Nanobody substitutions against a DinB family protein from Spirosoma

The binder covered a largely helical surface of its target, a DinB family protein from Spirosoma. Arginines lay there beside hydrophobic side chains, with neighbouring loops and a short stretch of strand completing the site. All the complexes described here were computed models, and every binding outcome is a prediction drawn from them rather than a measurement.

Target sequence: MTPDIPAGVDRLLSRYQAFADQIGPYSEATFREQPPGKWSVAEVVQHLYLSARPVARLVTGPREVLLAWGLAEKPSRSYAQLAVDYEKALDSGVKAPDGMVPRLTDISISRAELMERLLTVYQSVAAGVSGWSPAELDRYQMPHPALGKLTVREMIDFISIHTEHHQRLLPAG

Starting nanobody (VHH) sequence: QVQLQESGGGLVQAGGSLRLSCAASGSIFFDDDDGWYRQAPGKQREFVAISFFGETTGAGSVKGRFTISRDNAKNTVYLQMNSLEPEDTAVYYCNVFSDIGFYWGQGTQVTVSA

Predicted starting complex, target first:
């Protein structure tokens, strides 16, 4: 009998906490300064929010919406394999879609507000899948701009992978 | 108080087009996760279309005839409906996901005559 694997929501919330802990000691200047050719920390926070919000909508909304992309025909990849696939996609030059690019008007609010919006959207993802069976997590899918169609399980794991990716790129504390 | 207001409904002949508008007030922002639903008389509300990562994804029943667009300066989302059929007759609702859940508009009637 194959064991049922729960959604990676504990990891998702732990990745948020690790990310928030790194940002907490930053000066306001470090948080806001935009390095040449790079996003500021504030812009990274907003980017992560924009990336997760559509997922939160789908998992908290009617599941029938997901049928627009059909049901998954392949099993969910492990977290580790999905992380490898994401790194390969980045190496190929994949760029964020326009809707995930932070806008200067979106980041004019305080650091506290930006971080609270990010926490709230990650919590919405966790709450939205709380009633899903392991089988449902592997059955429904949605498109990812860089990775093609991902199961709901994979998309939740992706949010953690994506958070960790951008955390590695933040300035030293 | 956060509110959504649909407009642009009305009577149109089969084959025609309409553009519905959904204007938001308060702290709601339209950010690539807006949706449209409809309810025909005697039926349950059904999914029509969402914007997802910058692209419209629609239910099979609308098969690419409907497109979502937005004007962030006006805090307004649009549903462009083309090649309308009598089966598209329904009250149309916009739907927005915000920080604490879903918000629904009041609805606008679309009637497609044969």
């Amino acid at each position: 009998m194959t064991p049922d694997i729960p959604a990676g929501v504990d990891r998702l919330l732990s990745r948020y906490q690790a990310f928030a802990d790194q940002i907490g000691p930053y000066s306001e200047a470090t948080f806001r300064e935009q390095p040449p050719g790079k996003w500021s920390v504030a812009e990274v926070v907003q980017h992560l929010y924009l990336s997760a919000r559509p997922v939160a909508r789908l998992v908290t909304g009617p599941r029938e919406v997901l049928l627009a992309w059909g049901l998954a025909e392949k099993p969910s990849r492990s977290y580790a394999q999905l992380a490898v696939d994401y790194e390969k996609a980045l190496d190929s030059g994949v760029k964020a879609p326009d809707g995930m690019v932070p806008r200067l008007t979106d980041i004019s609010i305080s650091r506290a507000e930006l971080m609270e919006r990010l926490l709230t959207v990650y919590q919405s993802v966790a709450a939205g899948v709380s009633g899903w069976s392991p089988a449902e997590l592997d059955r429904y899918q949605m498109p990812h701009p860089a990775l093609g169609k991902l199961t709901v399980r994979e998309m939740i794991d992706f949010i953690s992978i994506h958070t960790e990716h951008h955390q590695r790129l933040l300035p030293a504390g | 108080q956060v509110q959504l207001q649909e407009s642009g409904g009305g009577l149109v002949q089969a084959g025609g087009s309409l553009r519905l508008s959904c204007a938001a007030s308060g702290s709601i922002f339209f950010d690539d996760d807006d949706g449209w639903y409809r309810q025909a008389p005697g039926k349950q509300r059904e999914f029509v279309a969402i914007s997802f990562f910058g692209e419209t994804t629609g239910a099979g029943s609308v098969k690419g005839r409907f497109t979502i667009s937005r004007d962030n300066a006006k805090n307004t989302v649009y549903l462009q409906m083309n090649s309308l059929e009598p089966e598209d007759t329904a009250v149309y609702y916009c739907n927005v996901f915000s920080d604490i859940g879903f918000y629904w508009g009041q609805g606008t009637q679309v009637t497609v005559s044969a």

Residues are numbered sequentially along each chain, not by an antibody scheme. At the start, the binder's CDR1 lay near target R53, CDR2 reached from target P54 toward W69 and P145, and CDR3 lay along target A56 to G61. Each step made one substitution in the running best, initially the starting design, and was compared with it.

1. G58L, in CDR2, ranked lower than the starting design. The glycine had only grazed target A68, and the leucine found no lasting partner. New contacts appeared elsewhere, including a salt bridge from binder D99 to target R117, but binder F97 lost its backbone hydrogen bond to target R53. A side chain here may have disturbed the backbone while offering the target nothing.

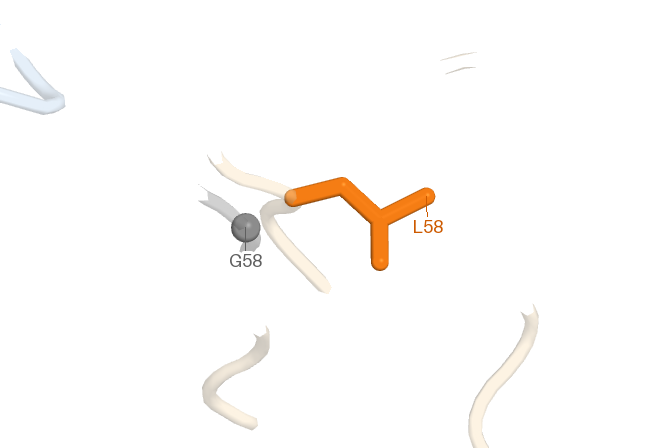
The G58L site, with no target residue near enough to draw; close-ups show the old side chain in gray, the new in orange and target residues in blue. These views use one predicted model apiece and draw its polar contacts as dashes; the description keeps to bonds found in a majority of the models.

2. With F97L, in CDR3, the design was expected to be a weaker binder. The phenylalanine had rested against target R53, A56 and R57. Leucine kept the backbone hydrogen bond to R53 and the packing on A56 and R57, but no longer packed on R53. A broad ring probably covered this stretch of helix better than a smaller, branched group.

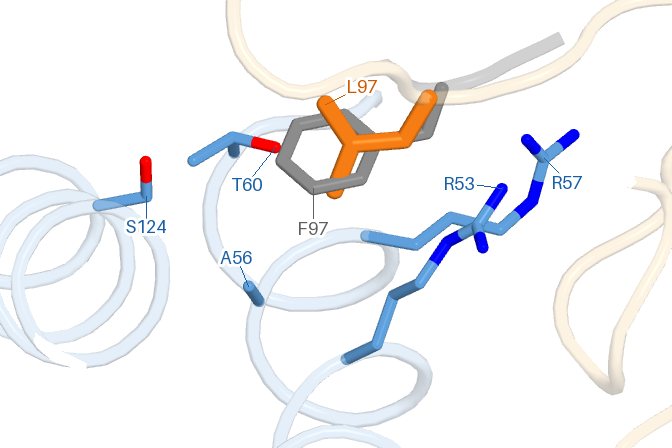
F97L with target R53, A56, R57, T60 and S124.

3. F53S, in CDR2, ranked far lower. The phenylalanine had sat against target P54, M100 and P145, and with serine the complex could not be modelled with confidence. Prolines and methionine offer a nonpolar surface that suits an aromatic ring, so a small hydroxyl side chain probably left an important patch uncovered.

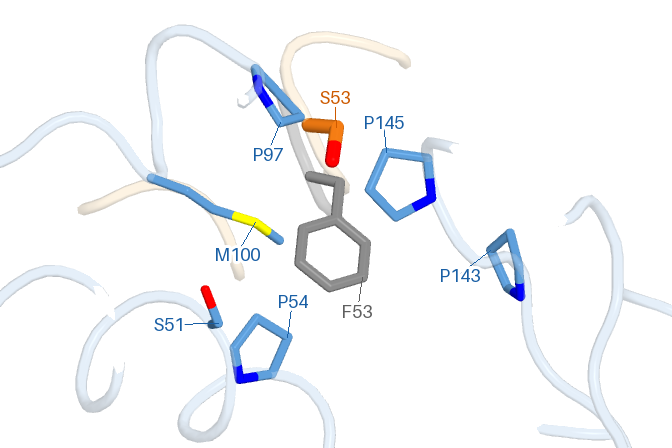
F53S with target S51, P54, P97, M100, P143 and P145.

4. The CDR3 substitution D99T left the ranking essentially unchanged. The aspartate had brushed target Y49, R117, T120 and S124, whereas threonine packed against Y49. That contact brought no evident gain, so the starting design remained the running best.

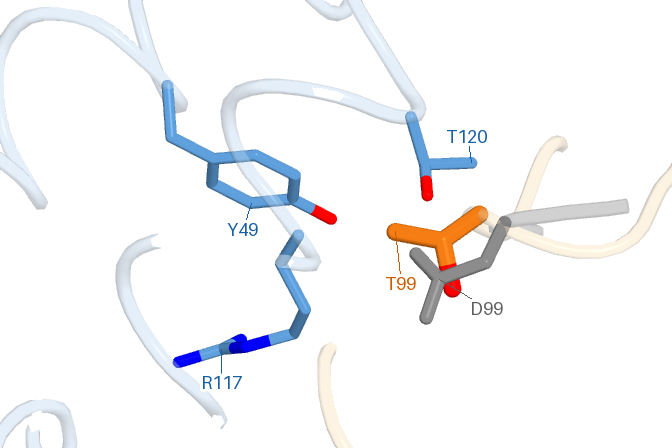
D99T with target Y49, R117 and T120.

5. D32N, in CDR1, ranked higher and became the running best. The aspartate had made only glancing contact with target P54 and G99. Asparagine packed on P54 and hydrogen-bonded to the backbone of target L50 and G99. Its amide can donate hydrogen bonds to carbonyl oxygens, which a charged carboxylate cannot, and this plausibly explained the gain. Elsewhere, binder F47 gained a backbone hydrogen bond to target E64, while binder D33 stopped packing on target R53.

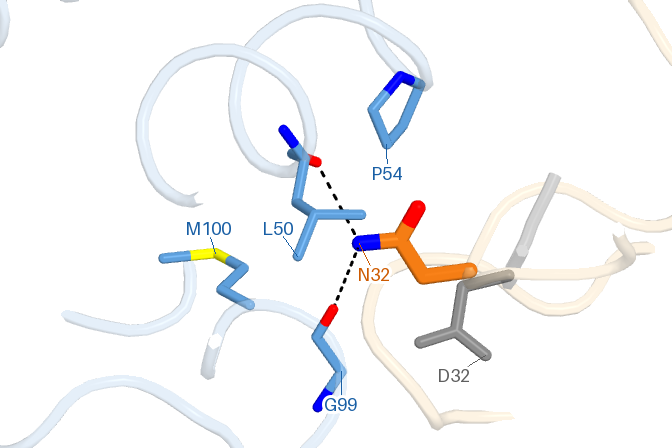
D32N with target L50, P54, G99 and M100.

6. F29D, in CDR1, gave what was expected to be a weaker binder than the running best. Both residues made a backbone hydrogen bond to target R53, and aspartate added salt bridges to target R53 and R117. Binder N32, however, lost its hydrogen bond to target G99. Exposed salt bridges must compete with water, and these may not have repaid the loss of the ring and the disturbance nearby.

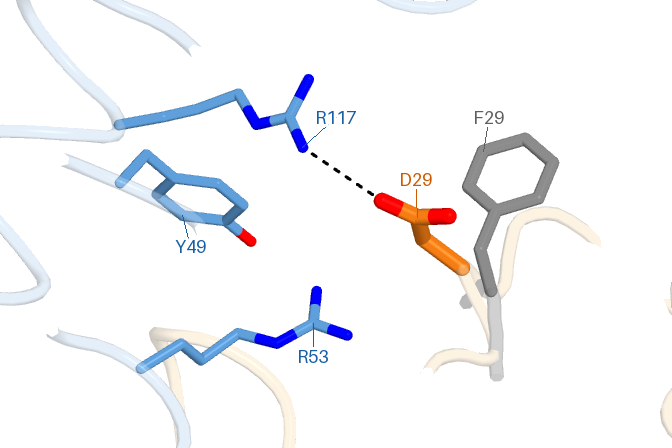
F29D with target Y49, R53 and R117.

7. The ranking fell steeply with F52R, in CDR2. The phenylalanine had occupied a hydrophobic patch formed by target P54, L58, W69, M142 and P143. With arginine, no reliable binding pose emerged. Burying a charge among those side chains, close to target R57, was probably too costly.

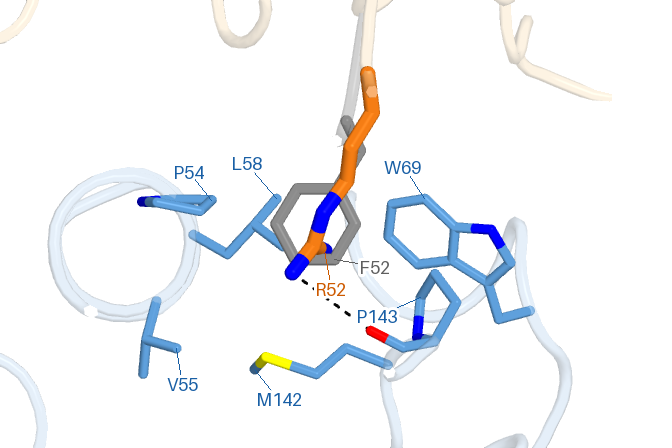
F52R with target P54, V55, L58, W69, M142 and P143.

8. I50F, also in CDR2, ranked far lower. Isoleucine had fitted against target R57 and V65, but the phenylalanine variant had no dependable placement on the target. Since both side chains are hydrophobic, size and shape were the likelier problem, although no contacts could confirm a clash.

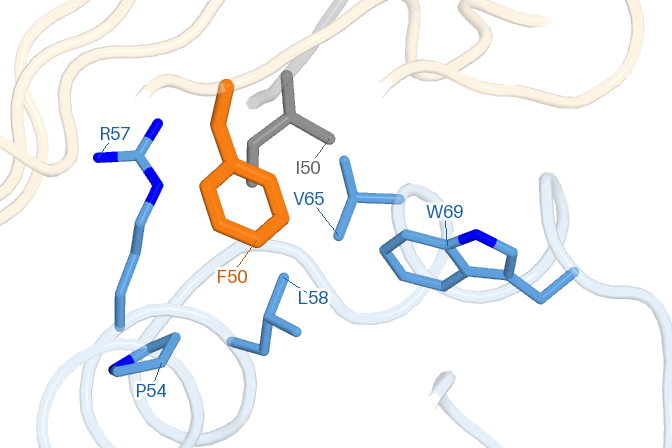
I50F with target P54, R57, L58, V65 and W69.

9. After D34S, in CDR1, the design was expected to be a much weaker binder. The aspartate had only skimmed target R57, and serine made no steady contact. Yet the whole binder shifted: its D33 lost both a salt bridge to target R53 and a backbone hydrogen bond to R57, and its N32 lost the bond to target G99. New packing on target L58, V65 and A68 did not compensate. D34 may have supported the loop or favored R57 electrostatically, but its direct contacts did not explain so large a drop.

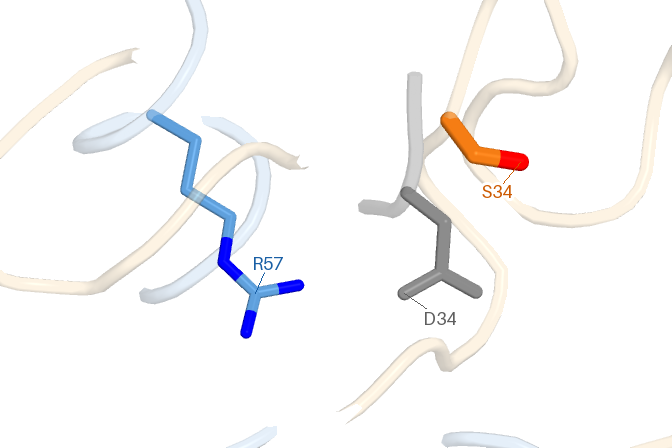
D34S with target R57.

10. F97Q, in CDR3, ranked far below the running best. Glutamine made a backbone hydrogen bond to target R53 and stayed against R57, but gave up the ring's packing on R53 and A56. Binder D31 also lost its salt bridge to target R103, and binder I50 its packing on target R57. Together with F97L, this suggested a preference for a broad, largely nonpolar side chain here.

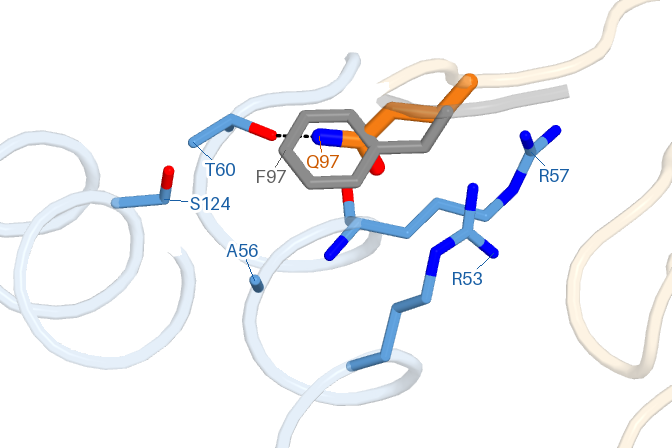
F97Q with target R53, A56, R57, T60 and S124.

11. D31A, in CDR1, was expected to be a stronger binder and became the running best, keeping D32N. The aspartate had packed on target L50 and formed a salt bridge with R103, but it also lay near the like charge of target D106. Alanine only lightly touched target L50, R53 and P54. Binder F29 now packed on target Y49 and D106, and binder D99 on target V121, although the bond from binder N32 to target G99 was among the contacts lost. Relief of repulsion and better seating of F29 may have outweighed the missing salt bridge.

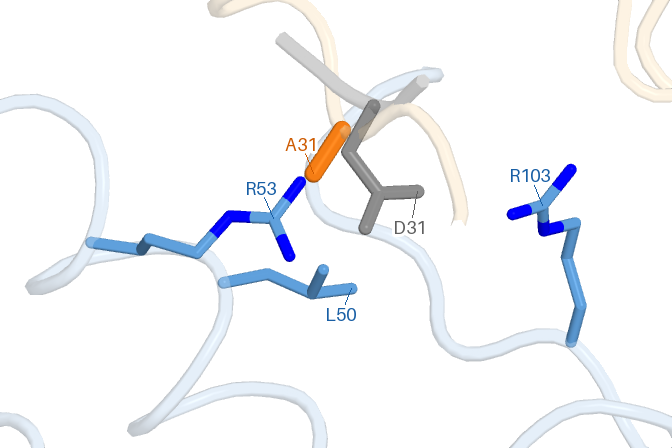
D31A with target L50, R53 and R103.

12. I28Y, in CDR1, ranked higher and joined D31A and D32N in the running best. Isoleucine had had no stable target contact, whereas tyrosine both packed on target R53 and hydrogen-bonded to it. A ring with a hydroxyl suits arginine's long, flat-ended, polar side chain, which was a plausible source of the gain. Other contacts rearranged too: binder I50 exchanged target R57 for W69, binder F97 lost its backbone bond to R53, and framework R70 formed a salt bridge with target D98 while approaching the like-charged R103.

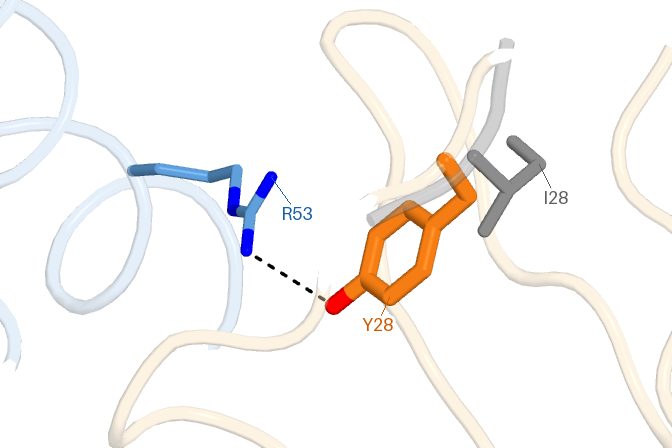
I28Y with target R53.

13. F97Y, in CDR3, ranked about level with the running best. Tyrosine preserved the phenylalanine's packing on target A56, R57, T60 and S124 and added a hydrogen bond to S124. The shared ring seemed to be what mattered, and the substitution was not carried forward.

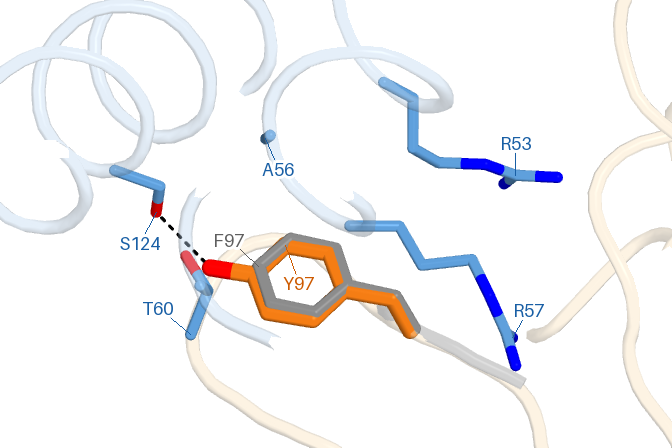
F97Y with target R53, A56, R57, T60 and S124.

14. A weaker binder was expected from G58Y, in CDR2. Tyrosine replaced glycine's faint touch on target A68 with no persistent contact of its own. Binder T57 gained packing on A68 but lost its hydrogen bond to target W69, while binder I50 and F29 lost packing on target W69 and R117, respectively. As with leucine, added bulk appeared to unsettle other contacts.

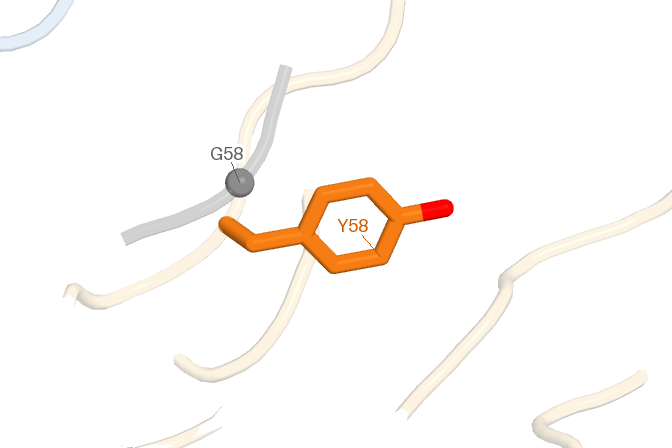
The G58Y site, with no target residue close enough to be shown.

15. F52I, in CDR2, made little difference to the ranking and was not kept. Isoleucine retained packing on target L58, W69 and P143 but not on P54 or M142. Meanwhile, binder N32 regained hydrogen bonds to the backbone of target L50 and G99, and binder I50 returned to target R57. Set beside F52R, this suggested that hydrophobic character mattered more here than aromaticity.

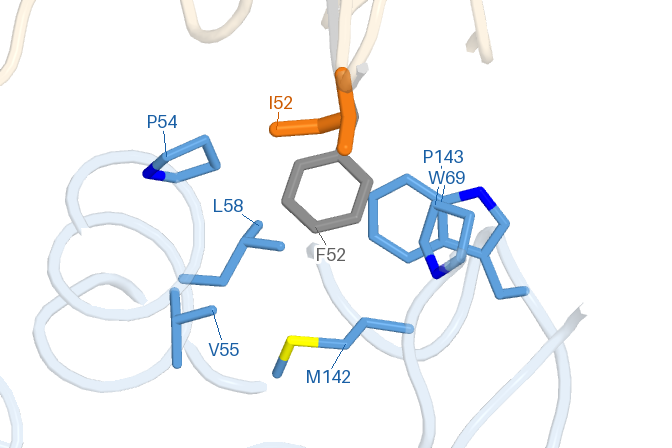
F52I with target P54, V55, L58, W69, M142 and P143.

The best design overall was the one from step 12, carrying I28Y, D31A and D32N, all in CDR1. It ranked far higher than the starting design, and its interface was predicted with confidence.

Final nanobody sequence: QVQLQESGGGLVQAGGSLRLSCAASGSYFFANDDGWYRQAPGKQREFVAISFFGETTGAGSVKGRFTISRDNAKNTVYLQMNSLEPEDTAVYYCNVFSDIGFYWGQGTQVTVSA

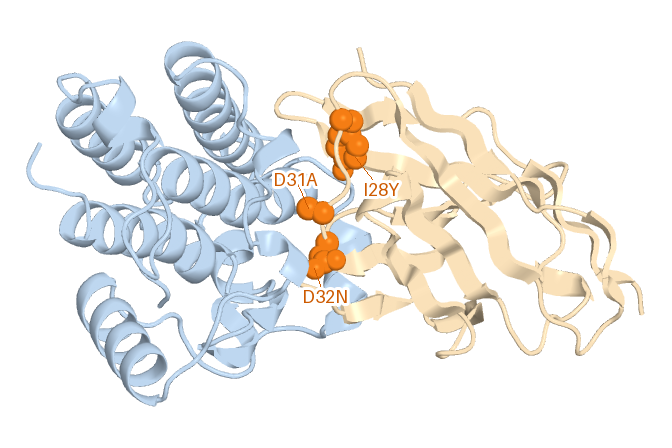
The whole final complex, with the target in pale blue, the binder in pale orange and the side chains that differ from the start as orange spheres.

Taken together, the predictions favored hydrophobic cover for this target's nonpolar patches: phenylalanine or isoleucine at binder position 52 against target L58, W69 and P143, phenylalanine at binder 53 against target P54, M100 and P145, and an aromatic ring at binder 97 along target A56, R57 and T60. Around target L50, R53 and G99, they favored tyrosine at binder 28, phenylalanine at 29, a small neutral residue at 31 and an amide at 32. Binder D33 also engaged target R53 and R57 in the final model, though it was never varied. They favored keeping binder D34, I50 and G58, and avoiding extra bulk at 50 or 58 and polar or charged replacements for the rings at 29, 52, 53 and 97. Despite the target's arginines, a salt bridge alone was no assurance of stronger predicted binding.